# Mutating a nanobody against a UPF0033 domain-containing protein

The target is a UPF0033 domain-containing protein from Alphaproteobacteria.

Target sequence: MTARHRHFLDATGLVCPLPVLRARKVLQHMPEGAMLCITVTDDKAPRDFEDFCRDGGHKLESVTPVMDGIEIVILCGPKPPEEKEIAR

Starting nanobody, numbered sequentially along the chain: QVQLVESGGGSVQAGGSLRLSCAASGSISKIIAMGWYRQAPGKQRELVAAILWNGNTNYADFVKGRFTISRDNAKNTVYLQMNSLKPEDTAVYYCKALVRLAGGGLPPADYWGQGTQVTVSS

Backbone model:
């Protein structure tokens, strides 16, 4: 039993880069440590998510077959510094 | 343009074993996932076991180590070894595959077999 908050994203039928773009928007609004469960049907998506997680500081927890496709589970990483950045 | 042909179903006594096979044929560029689903009378179809092209698997909780999914990439075939069968395993077992078709341009799509009956008697 997980007590951790889970978000769900249906990205079935979408092709690269759309699943990652959708997931990025959802993750922007998720707290660190929450999990995003994404369903995809594009077999290139797991590699795209691997790269996305590496670059964005998220953790790719699992890639598994499910009824409607492939489930990708991402653990939301630390948020980047908020908008206090000084414009250059 | 893709056909899935199941085999290996039948009747066994409780505690027995069966091995299901499902072969995919047709205009296939890549089989992304294959798996087994079952439907007992009066129930909804449910996942039993599935496997991705990279070997990752998913088993339903009720399997509890009794079933093993495997595949033969050369033959586009998936197997379900079913051990320690129980009467509640009685169902029609369906093969499903998520397939990218040859020729390109289309997103991957699901294909289903016609199903094979498994009956487990006490």
């Amino acid at each position: 039993m997980t007590a951790r908050h889970r978000h769900f994203l249906d990205a079935t039928g979408l092709v690269c880069p759309l699943p990652v773009l959708r997931a990025r928007k959802v993750l922007q609004h998720m707290p660190e440590g929450a999990m995003l469960c994404i369903t995809v049907t594009d077999d290139k998506a797991p590699r795209d998510f691997e790269d996305f997680c590496r670059d964005g500081g998220h953790k790719l927890e699992s890639v598994t077959p499910v009824m409607d496709g492939i489930e990708i589970v991402i653990l939301c990483g630390p948020k980047p510094p908020e908008e206090k950045e000084i414009a250059r | 343009q893709v056909q899935l042909v199941e085999s290996g179903g039948g009747s066994v006594q409780a505690g027995g074993s069966l091995r299901l096979s499902c072969a995919a044929s047709g205009s296939i560029s890549k089989i992304i996932a294959m798996g087994w689903y079952r439907q007992a009378p009066g129930k909804q179809r449910e996942l039993v076991a599935a496997i991705l092209w990279n070997g990752n698997t998913n088993y339903a909780d009720f399997v509890k180590g009794r079933f093993t999914i495997s595949r033969d990439n050369a033959k586009n075939t998936v197997y379900l070894q079913m051990n320690s069968l129980k009467p509640e395993d009685t169902a029609v077992y369906y093969c499903k595959a998520l397939v990218r078709l040859a020729g390109g341009g289309l997103p991957p799509a699901d294909y289903w077999g016609q199903g094979t009956q498994v009956t487990v008697s006490s």

All structures and binding outcomes here come from computer prediction, not from measurement.

## Candidate 1

The first mutations are A33Q in CDR1, N56L in CDR2 and G104P in CDR3. Ala33 and Gly104 have no steady contact with the target, while Asn56 hydrogen-bonds to the backbone of target Val63.

Once they are made, the predicted interaction is strengthened, and this becomes the baseline. Gln33 packs on target Pro65 and hydrogen-bonds to the Gly69 backbone. Leu56 trades the hydrogen bond for packing on Val63, and Pro104 makes no steady contact. Nearby, binder Asn58 gains packing while Ile32 and Leu52 lose some. Glutamine's longer reach is a plausible source of the gain, though it is not tested alone.

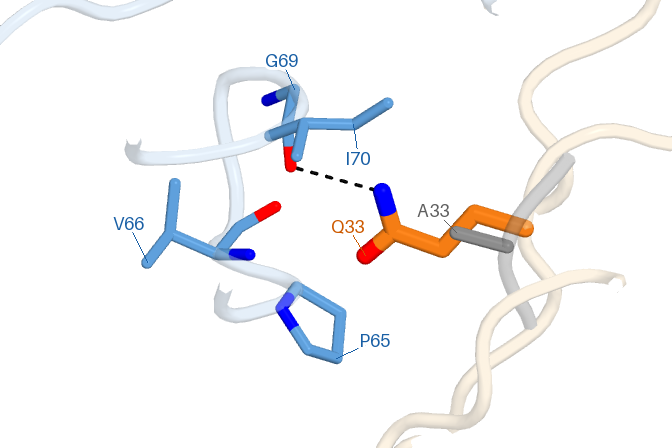
A33Q near target Pro65, Val66, Gly69 and Ile70, with the old side chain gray, the new one orange and target residues blue. In every panel, a dashed line is a polar contact in that particular model; a bond that most other predictions lack is treated as absent in the text.

## Candidate 2

I32F and Q33T alter neighbors in CDR1. Ile32 rests against target Asp43, and Gln33 contacts target Pro65 and Gly69.

With both present, the binder's hold is predicted to loosen sharply, so the baseline stays. No reliable pose emerges. Phenylalanine may crowd the site, and threonine is probably too short to replace glutamine's hydrogen bond.

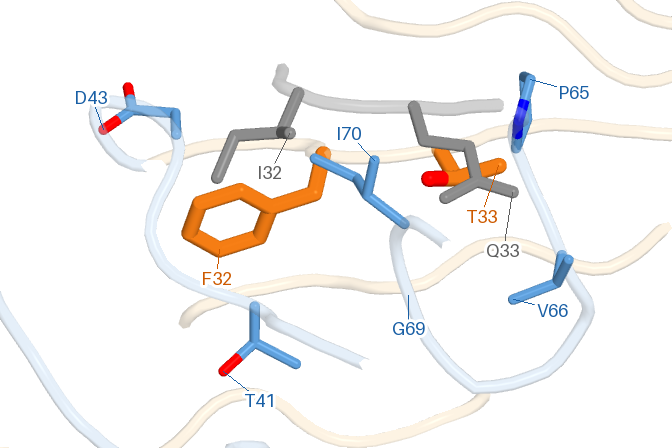
I32F and Q33T near target Asp43, Pro65 and Gly69.

## Candidate 3

L56M replaces the leucine lying against target Val63. K96S removes a CDR3 lysine that hydrogen-bonds to the backbone of target Met67.

Predicted affinity is greatly diminished, and the pair is dropped. The complex cannot be modelled with confidence. Serine is unlikely to span the distance lysine does, but methionine may share the blame.

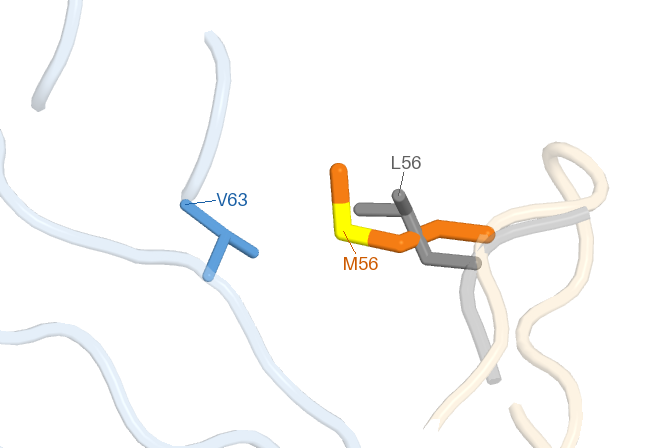
L56M beside target Val63.

## Candidate 4

I51R and L52Y both fall in CDR2. Ile51 only grazes target Pro65, whereas Leu52 packs against Pro65 and Ile70.

This variant's affinity is estimated to be far below that of the baseline, which stands. Its placement is uncertain. Tyrosine may be too large for leucine's hydrophobic niche, or a charge at 51 may disturb the nanobody's own packing.

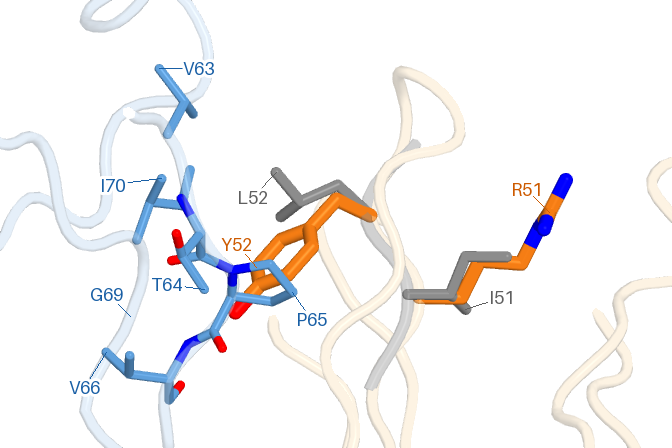
I51R and L52Y, laid onto the baseline pose, near target Pro65 and Ile70.

## Candidate 5

W53Y shrinks a CDR2 ring that packs on target Asp43 and Pro46. D110S removes a CDR3 charge with no steady target contact.

Modelled binding seems stronger than for the baseline, and both mutations are carried forward. Tyr53 still touches Asp43 but loses close packing on Pro46, and Ser110 has no steady contact. Binder Gln33 adds a hydrogen bond to the backbone of target Val66. The smaller ring may let the loops settle, or shedding a negative charge may help near an acidic target loop.

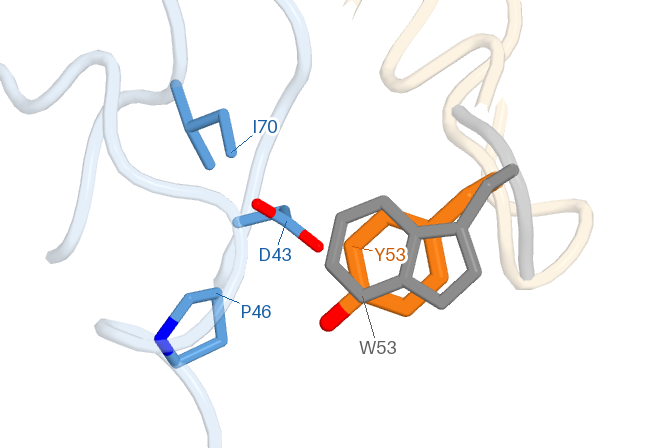
W53Y near target Asp43, Pro46 and Ile70.

## Candidate 6

K30F replaces the CDR1 lysine that packs against target Asp43 and forms a salt bridge with it. A50W enlarges a CDR2 alanine sitting against target Pro65.

Once these are made, the predicted interaction is severely undermined, and neither is kept. There is no dependable pose to inspect. Phenylalanine cannot pair with a carboxylate, and tryptophan probably needs more room than the proline leaves.

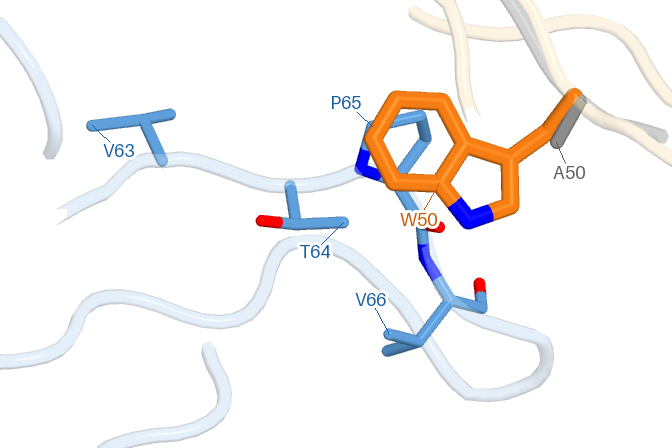
A50W, laid onto the baseline pose, near target Val63, Thr64, Pro65 and Val66.

## Candidate 7

I32V trims a methyl group from the side chain against target Asp43. L56N returns the starting asparagine to the position packing on target Val63.

With both in place, the hold is expected to tighten, making this the new baseline. Val32 keeps the Asp43 contact, Asn56 recovers its hydrogen bond to the Val63 backbone, and binder Pro108 now packs on target Asp42. An amide suits a strand with an available backbone group, and valine may allow a closer fit, but their contributions cannot be separated.

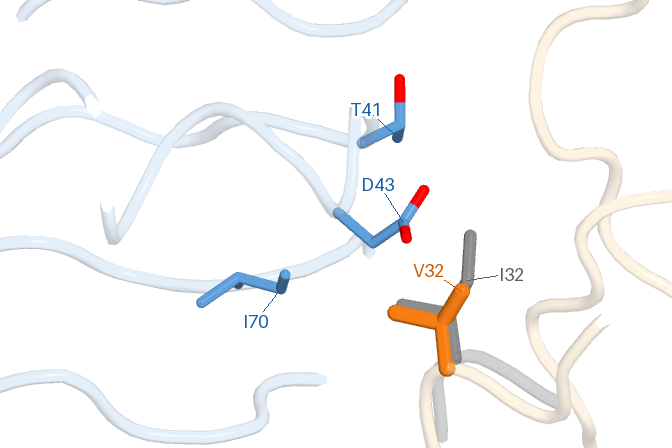
I32V near target Thr41, Asp43 and Ile70.

## Candidate 8

Here the mutations are Q33V, I51M and N58Y. Gln33 packs on target Pro65 and bonds to the Val66 and Gly69 backbones, while Ile51 brushes Pro65. Asn58, in CDR2, packs on target Thr64 and Pro65 and bonds to the proline's backbone.

Computed affinity falls far short of the baseline, so all three are discarded. Val33 and Tyr58 still pack on Pro65, but the hydrogen bonds from both positions disappear, as does Asn58's contact with Thr64. Met51 remains marginal. New packing by binder Leu47 and Arg100 apparently cannot compensate for the lost polar anchors.

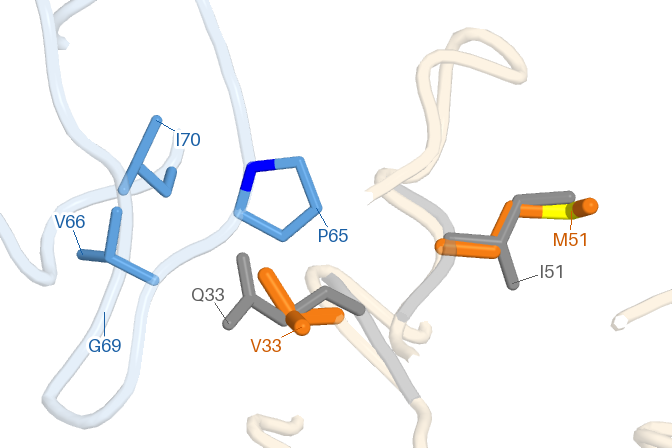
Q33V and I51M near target Pro65, Val66, Gly69 and Ile70.

## Candidate 9

Y53D replaces a ring that now only skims target Asp43 and Pro46. N58S shortens the asparagine lying over target Thr64 and Pro65.

The variant's affinity is estimated to be much lower, leaving the baseline unchanged. Asp53 makes no steady contact. Ser58 keeps both the packing and the hydrogen bond at Pro65 but loses Thr64, which binder Leu52 now touches. Binder Gln33 also loses its bond to target Gly69. That loss could matter, as could repulsion between Asp53 and the target's Asp43.

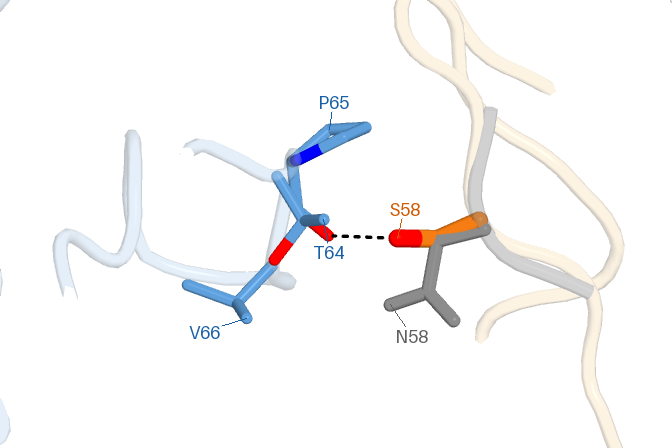
N58S near target Thr64, Pro65 and Val66.

## Candidate 10

L52Y, at the contact with target Pro65 and Ile70, is paired with R100G. Arg100, in CDR3, forms salt bridges with target Asp42 and Asp43, although it also lies near the like-charged Lys44.

Predicted binding seems far weaker, and the baseline is retained. No convincing pose is found. Glycine gives up the salt bridges and may make the loop more flexible, on top of any crowding from tyrosine.

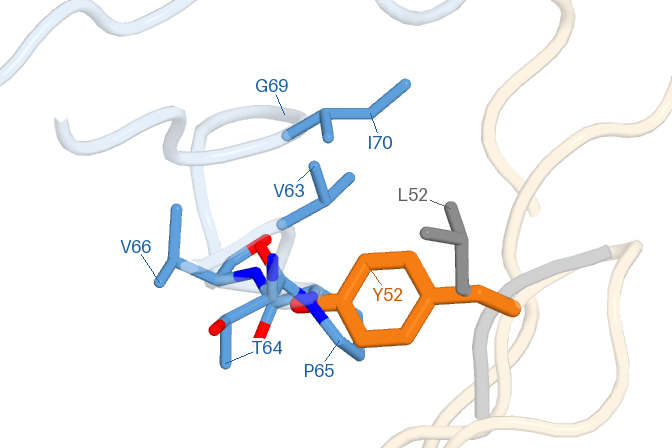
L52Y, laid onto the baseline pose, near target Pro65 and Ile70.

## Candidate 11

V32I and Y53W restore two starting residues, where valine packs on target Asp43 and tyrosine lightly touches Asp43 and Pro46. Q33M replaces the glutamine bonded to the target backbone at Val66 and Gly69.

Once all three are made, the modelled interaction is weakened, and they are set aside. Ile32 and Trp53 both pack on Asp43 and reach target Ile70, and Trp53 also covers Pro46. Met33 packs on Pro65 and Gly69 without hydrogen bonding. Binder Asn58 and Pro108 each lose a contact, while Leu52 gains one. Extra hydrophobic packing seems a poor exchange for glutamine's bonds, though the reversions may also cost something.

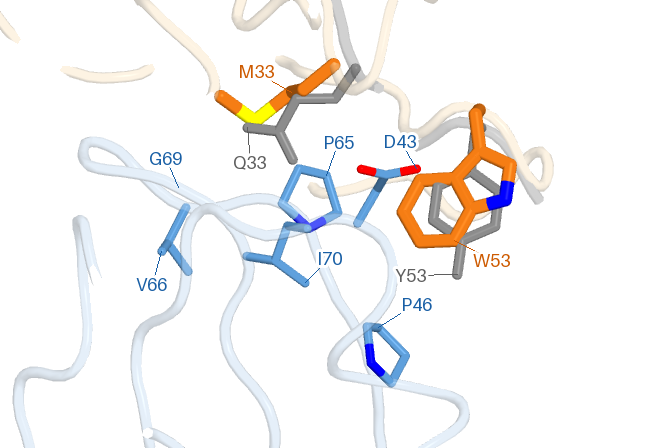
Q33M and Y53W near target Asp43, Pro46, Pro65, Gly69 and Ile70.

## Candidate 12

This candidate combines A50P, L52Y and L98H. Ala50 and Leu52 both meet target Pro65, Leu52 also meets Ile70, and Leu98 in CDR3 packs on target Thr41.

With these present, the hold is predicted to loosen drastically, so the baseline remains. The docking is unresolved. Proline could distort the binder's strand, and histidine adds polarity to a packing contact. Every candidate carrying Tyr52 has fared badly, though always alongside other mutations.

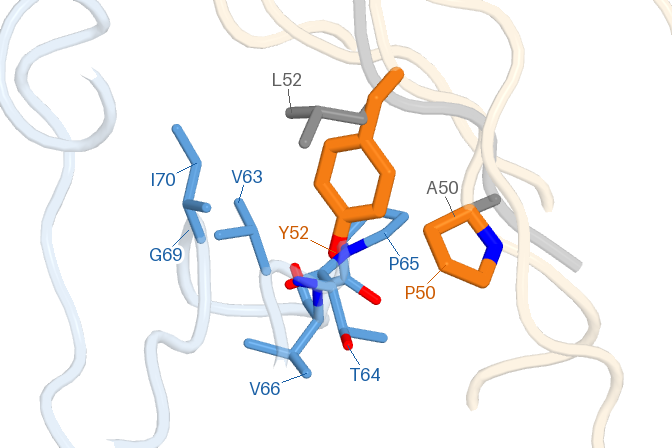
A50P and L52Y, laid onto the baseline pose, near target Pro65 and Ile70.

## Candidate 13

K30R and R100E change both residues that form salt bridges with the target: Lys30 with Asp43, and Arg100 with Asp42 and Asp43.

Predicted affinity drops steeply, and neither mutation is adopted. No pose can be trusted. Since K30R preserves charge, the likelier cause is glutamate facing the two aspartates, whatever attraction target Lys44 might offer.

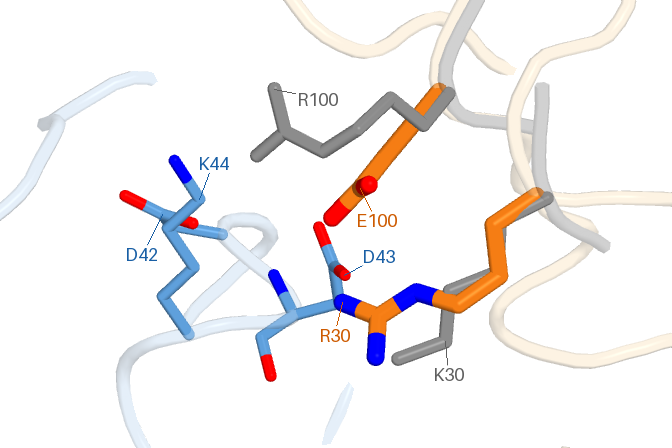
K30R and R100E, laid onto the baseline pose, near target Asp42, Asp43 and Lys44.

## Candidate 14

L98Q, R100L and P107I all lie in CDR3. Leu98 packs on target Thr41, Arg100 pairs with the target's aspartates, and Pro107 just reaches target Val15.

Affinity is estimated to be far lower than for the baseline, which is kept. The binder finds no well-defined position. Leucine at 100 cannot complement the acidic loop, and the other two mutations may impair the packing and shape of CDR3.

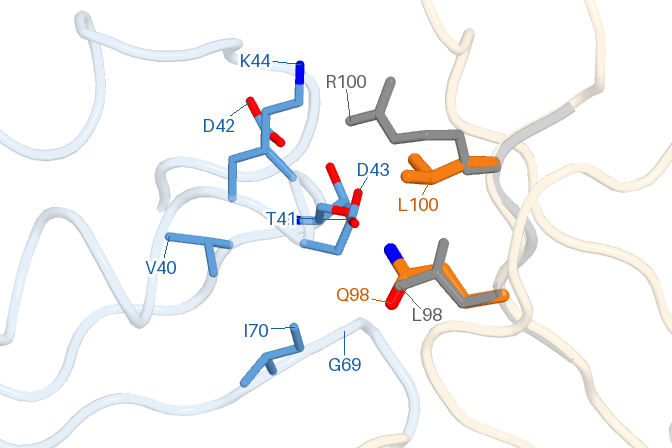
L98Q and R100L, laid onto the baseline pose, near target Thr41, Asp42, Asp43 and Lys44.

## Candidate 15

N56M replaces the amide bonded to the backbone of target Val63, and L98T shortens the leucine against target Thr41.

Computed binding seems much weaker, so both are rejected. Again the pose is uncertain. Leucine was tolerated at 56 without that hydrogen bond, so its loss is probably not the whole story. Reduced packing at 98, or methionine itself, may be responsible.

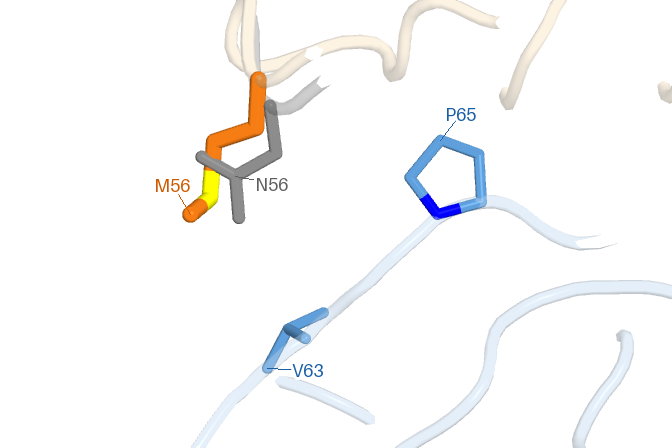
N56M, laid onto the baseline pose, near target Val63 and Pro65.

## Candidate 16

I51V and Y53F each remove one small group from a peripheral residue. Ile51 grazes target Pro65, and Tyr53 grazes target Asp43 and Pro46.

Once they are made, the predicted interaction is preserved at about the same level, and the baseline is not replaced. Val51 remains a glancing contact, while Phe53 packs on Asp43 and Pro46. The tyrosine hydroxyl appears dispensable, at least alongside Val51.

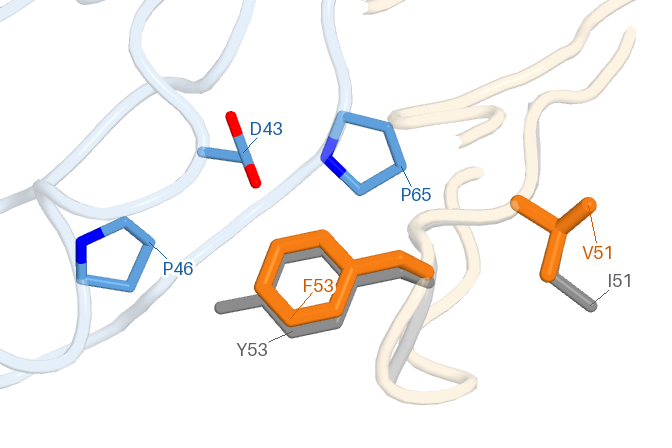
I51V and Y53F near target Asp43, Pro46 and Pro65.

## Candidate 17

V32N puts an amide where valine packs on target Asp43. N56I puts a branched hydrocarbon where asparagine bonds to the backbone of target Val63.

With both present, the hold is expected to loosen greatly, and the baseline stands. Asn32 still packs on Asp43, and Ile56 packs on Val63 without the hydrogen bond. Leucine did the same in an improved design, so the contacts do not explain a drop this large. Partly burying a polar group at 32 is one possible cost.

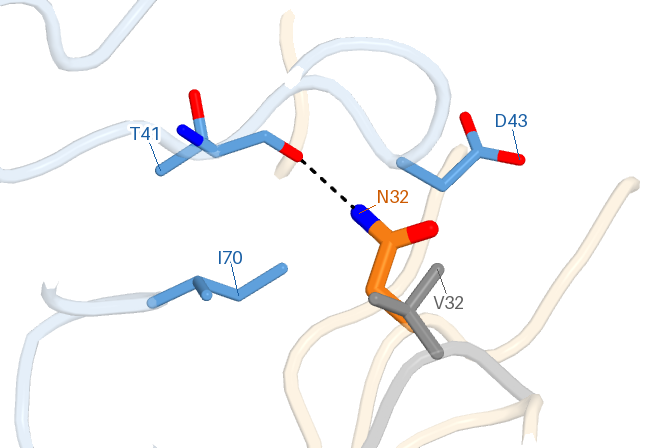
V32N near target Thr41, Asp43 and Ile70.

## Candidate 18

K30Q, N58Y and K96P each replace a polar contact. Lys30 forms a salt bridge with target Asp43, while Asn58 and Lys96 bond to the target backbone at Pro65 and Met67, respectively.

Predicted affinity is heavily reduced, and none is carried forward. No credible pose remains. All three interactions are probably lost, and proline may also strain the base of CDR3.

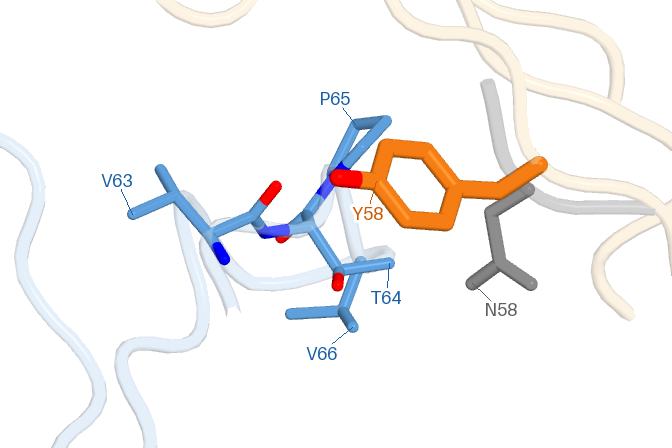
N58Y, laid onto the baseline pose, near target Thr64, Pro65 and Val66.

## What this target wants from a binder

The best design is candidate 7, which has a confidently modelled interface and is predicted to bind far better than the starting nanobody. It carries I32V, A33Q, W53Y, G104P and D110S, with Asn56 restored.

Its sequence: QVQLVESGGGSVQAGGSLRLSCAASGSISKIVQMGWYRQAPGKQRELVAAILYNGNTNYADFVKGRFTISRDNAKNTVYLQMNSLKPEDTAVYYCKALVRLAGPGLPPASYWGQGTQVTVSS

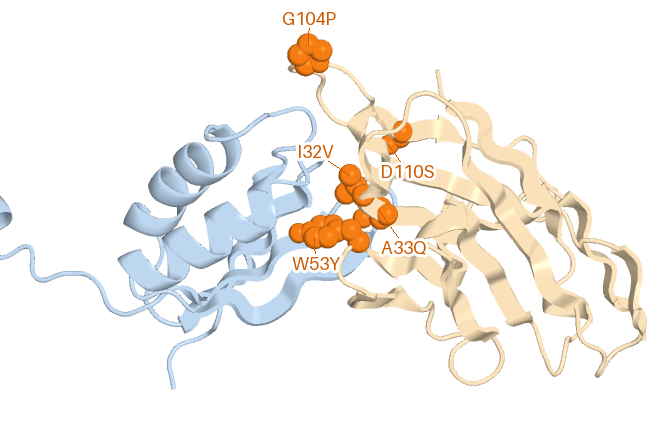
The whole final complex, with the target pale blue, the binder pale orange and side chains that differ from the start as orange spheres.

Because mutations always came in groups, the preferences at individual positions are inferences. Along the target's Val63 to Gly69 stretch, the predictions favor side chains that hydrogen-bond to backbone: binder Gln33 to Val66 and Gly69, Asn58 to Pro65, and Lys96 to Met67. Asn56 does the same at Val63, although leucine is tolerated there.

At the target's Asp42 and Asp43, they favor positive charge from binder Lys30 and Arg100. The remaining packing suits small or medium nonpolar side chains: binder Val32 on Asp43, Ala50 on Pro65, Leu52 on Pro65 and Ile70, Leu98 on Thr41, and Pro108 on Thr41 and Asp42. Framework Tyr37 packs on target Met67 but was never varied. Binder position 53 accepts tyrosine or phenylalanine.

The predictions argue against acidic residues at binder positions 53 and 100, against large rings at 32, 50, 52 and 58, and against shortening Lys96 or Leu98. They also disfavor trading the amide at 33 or 58 for hydrophobic contact alone.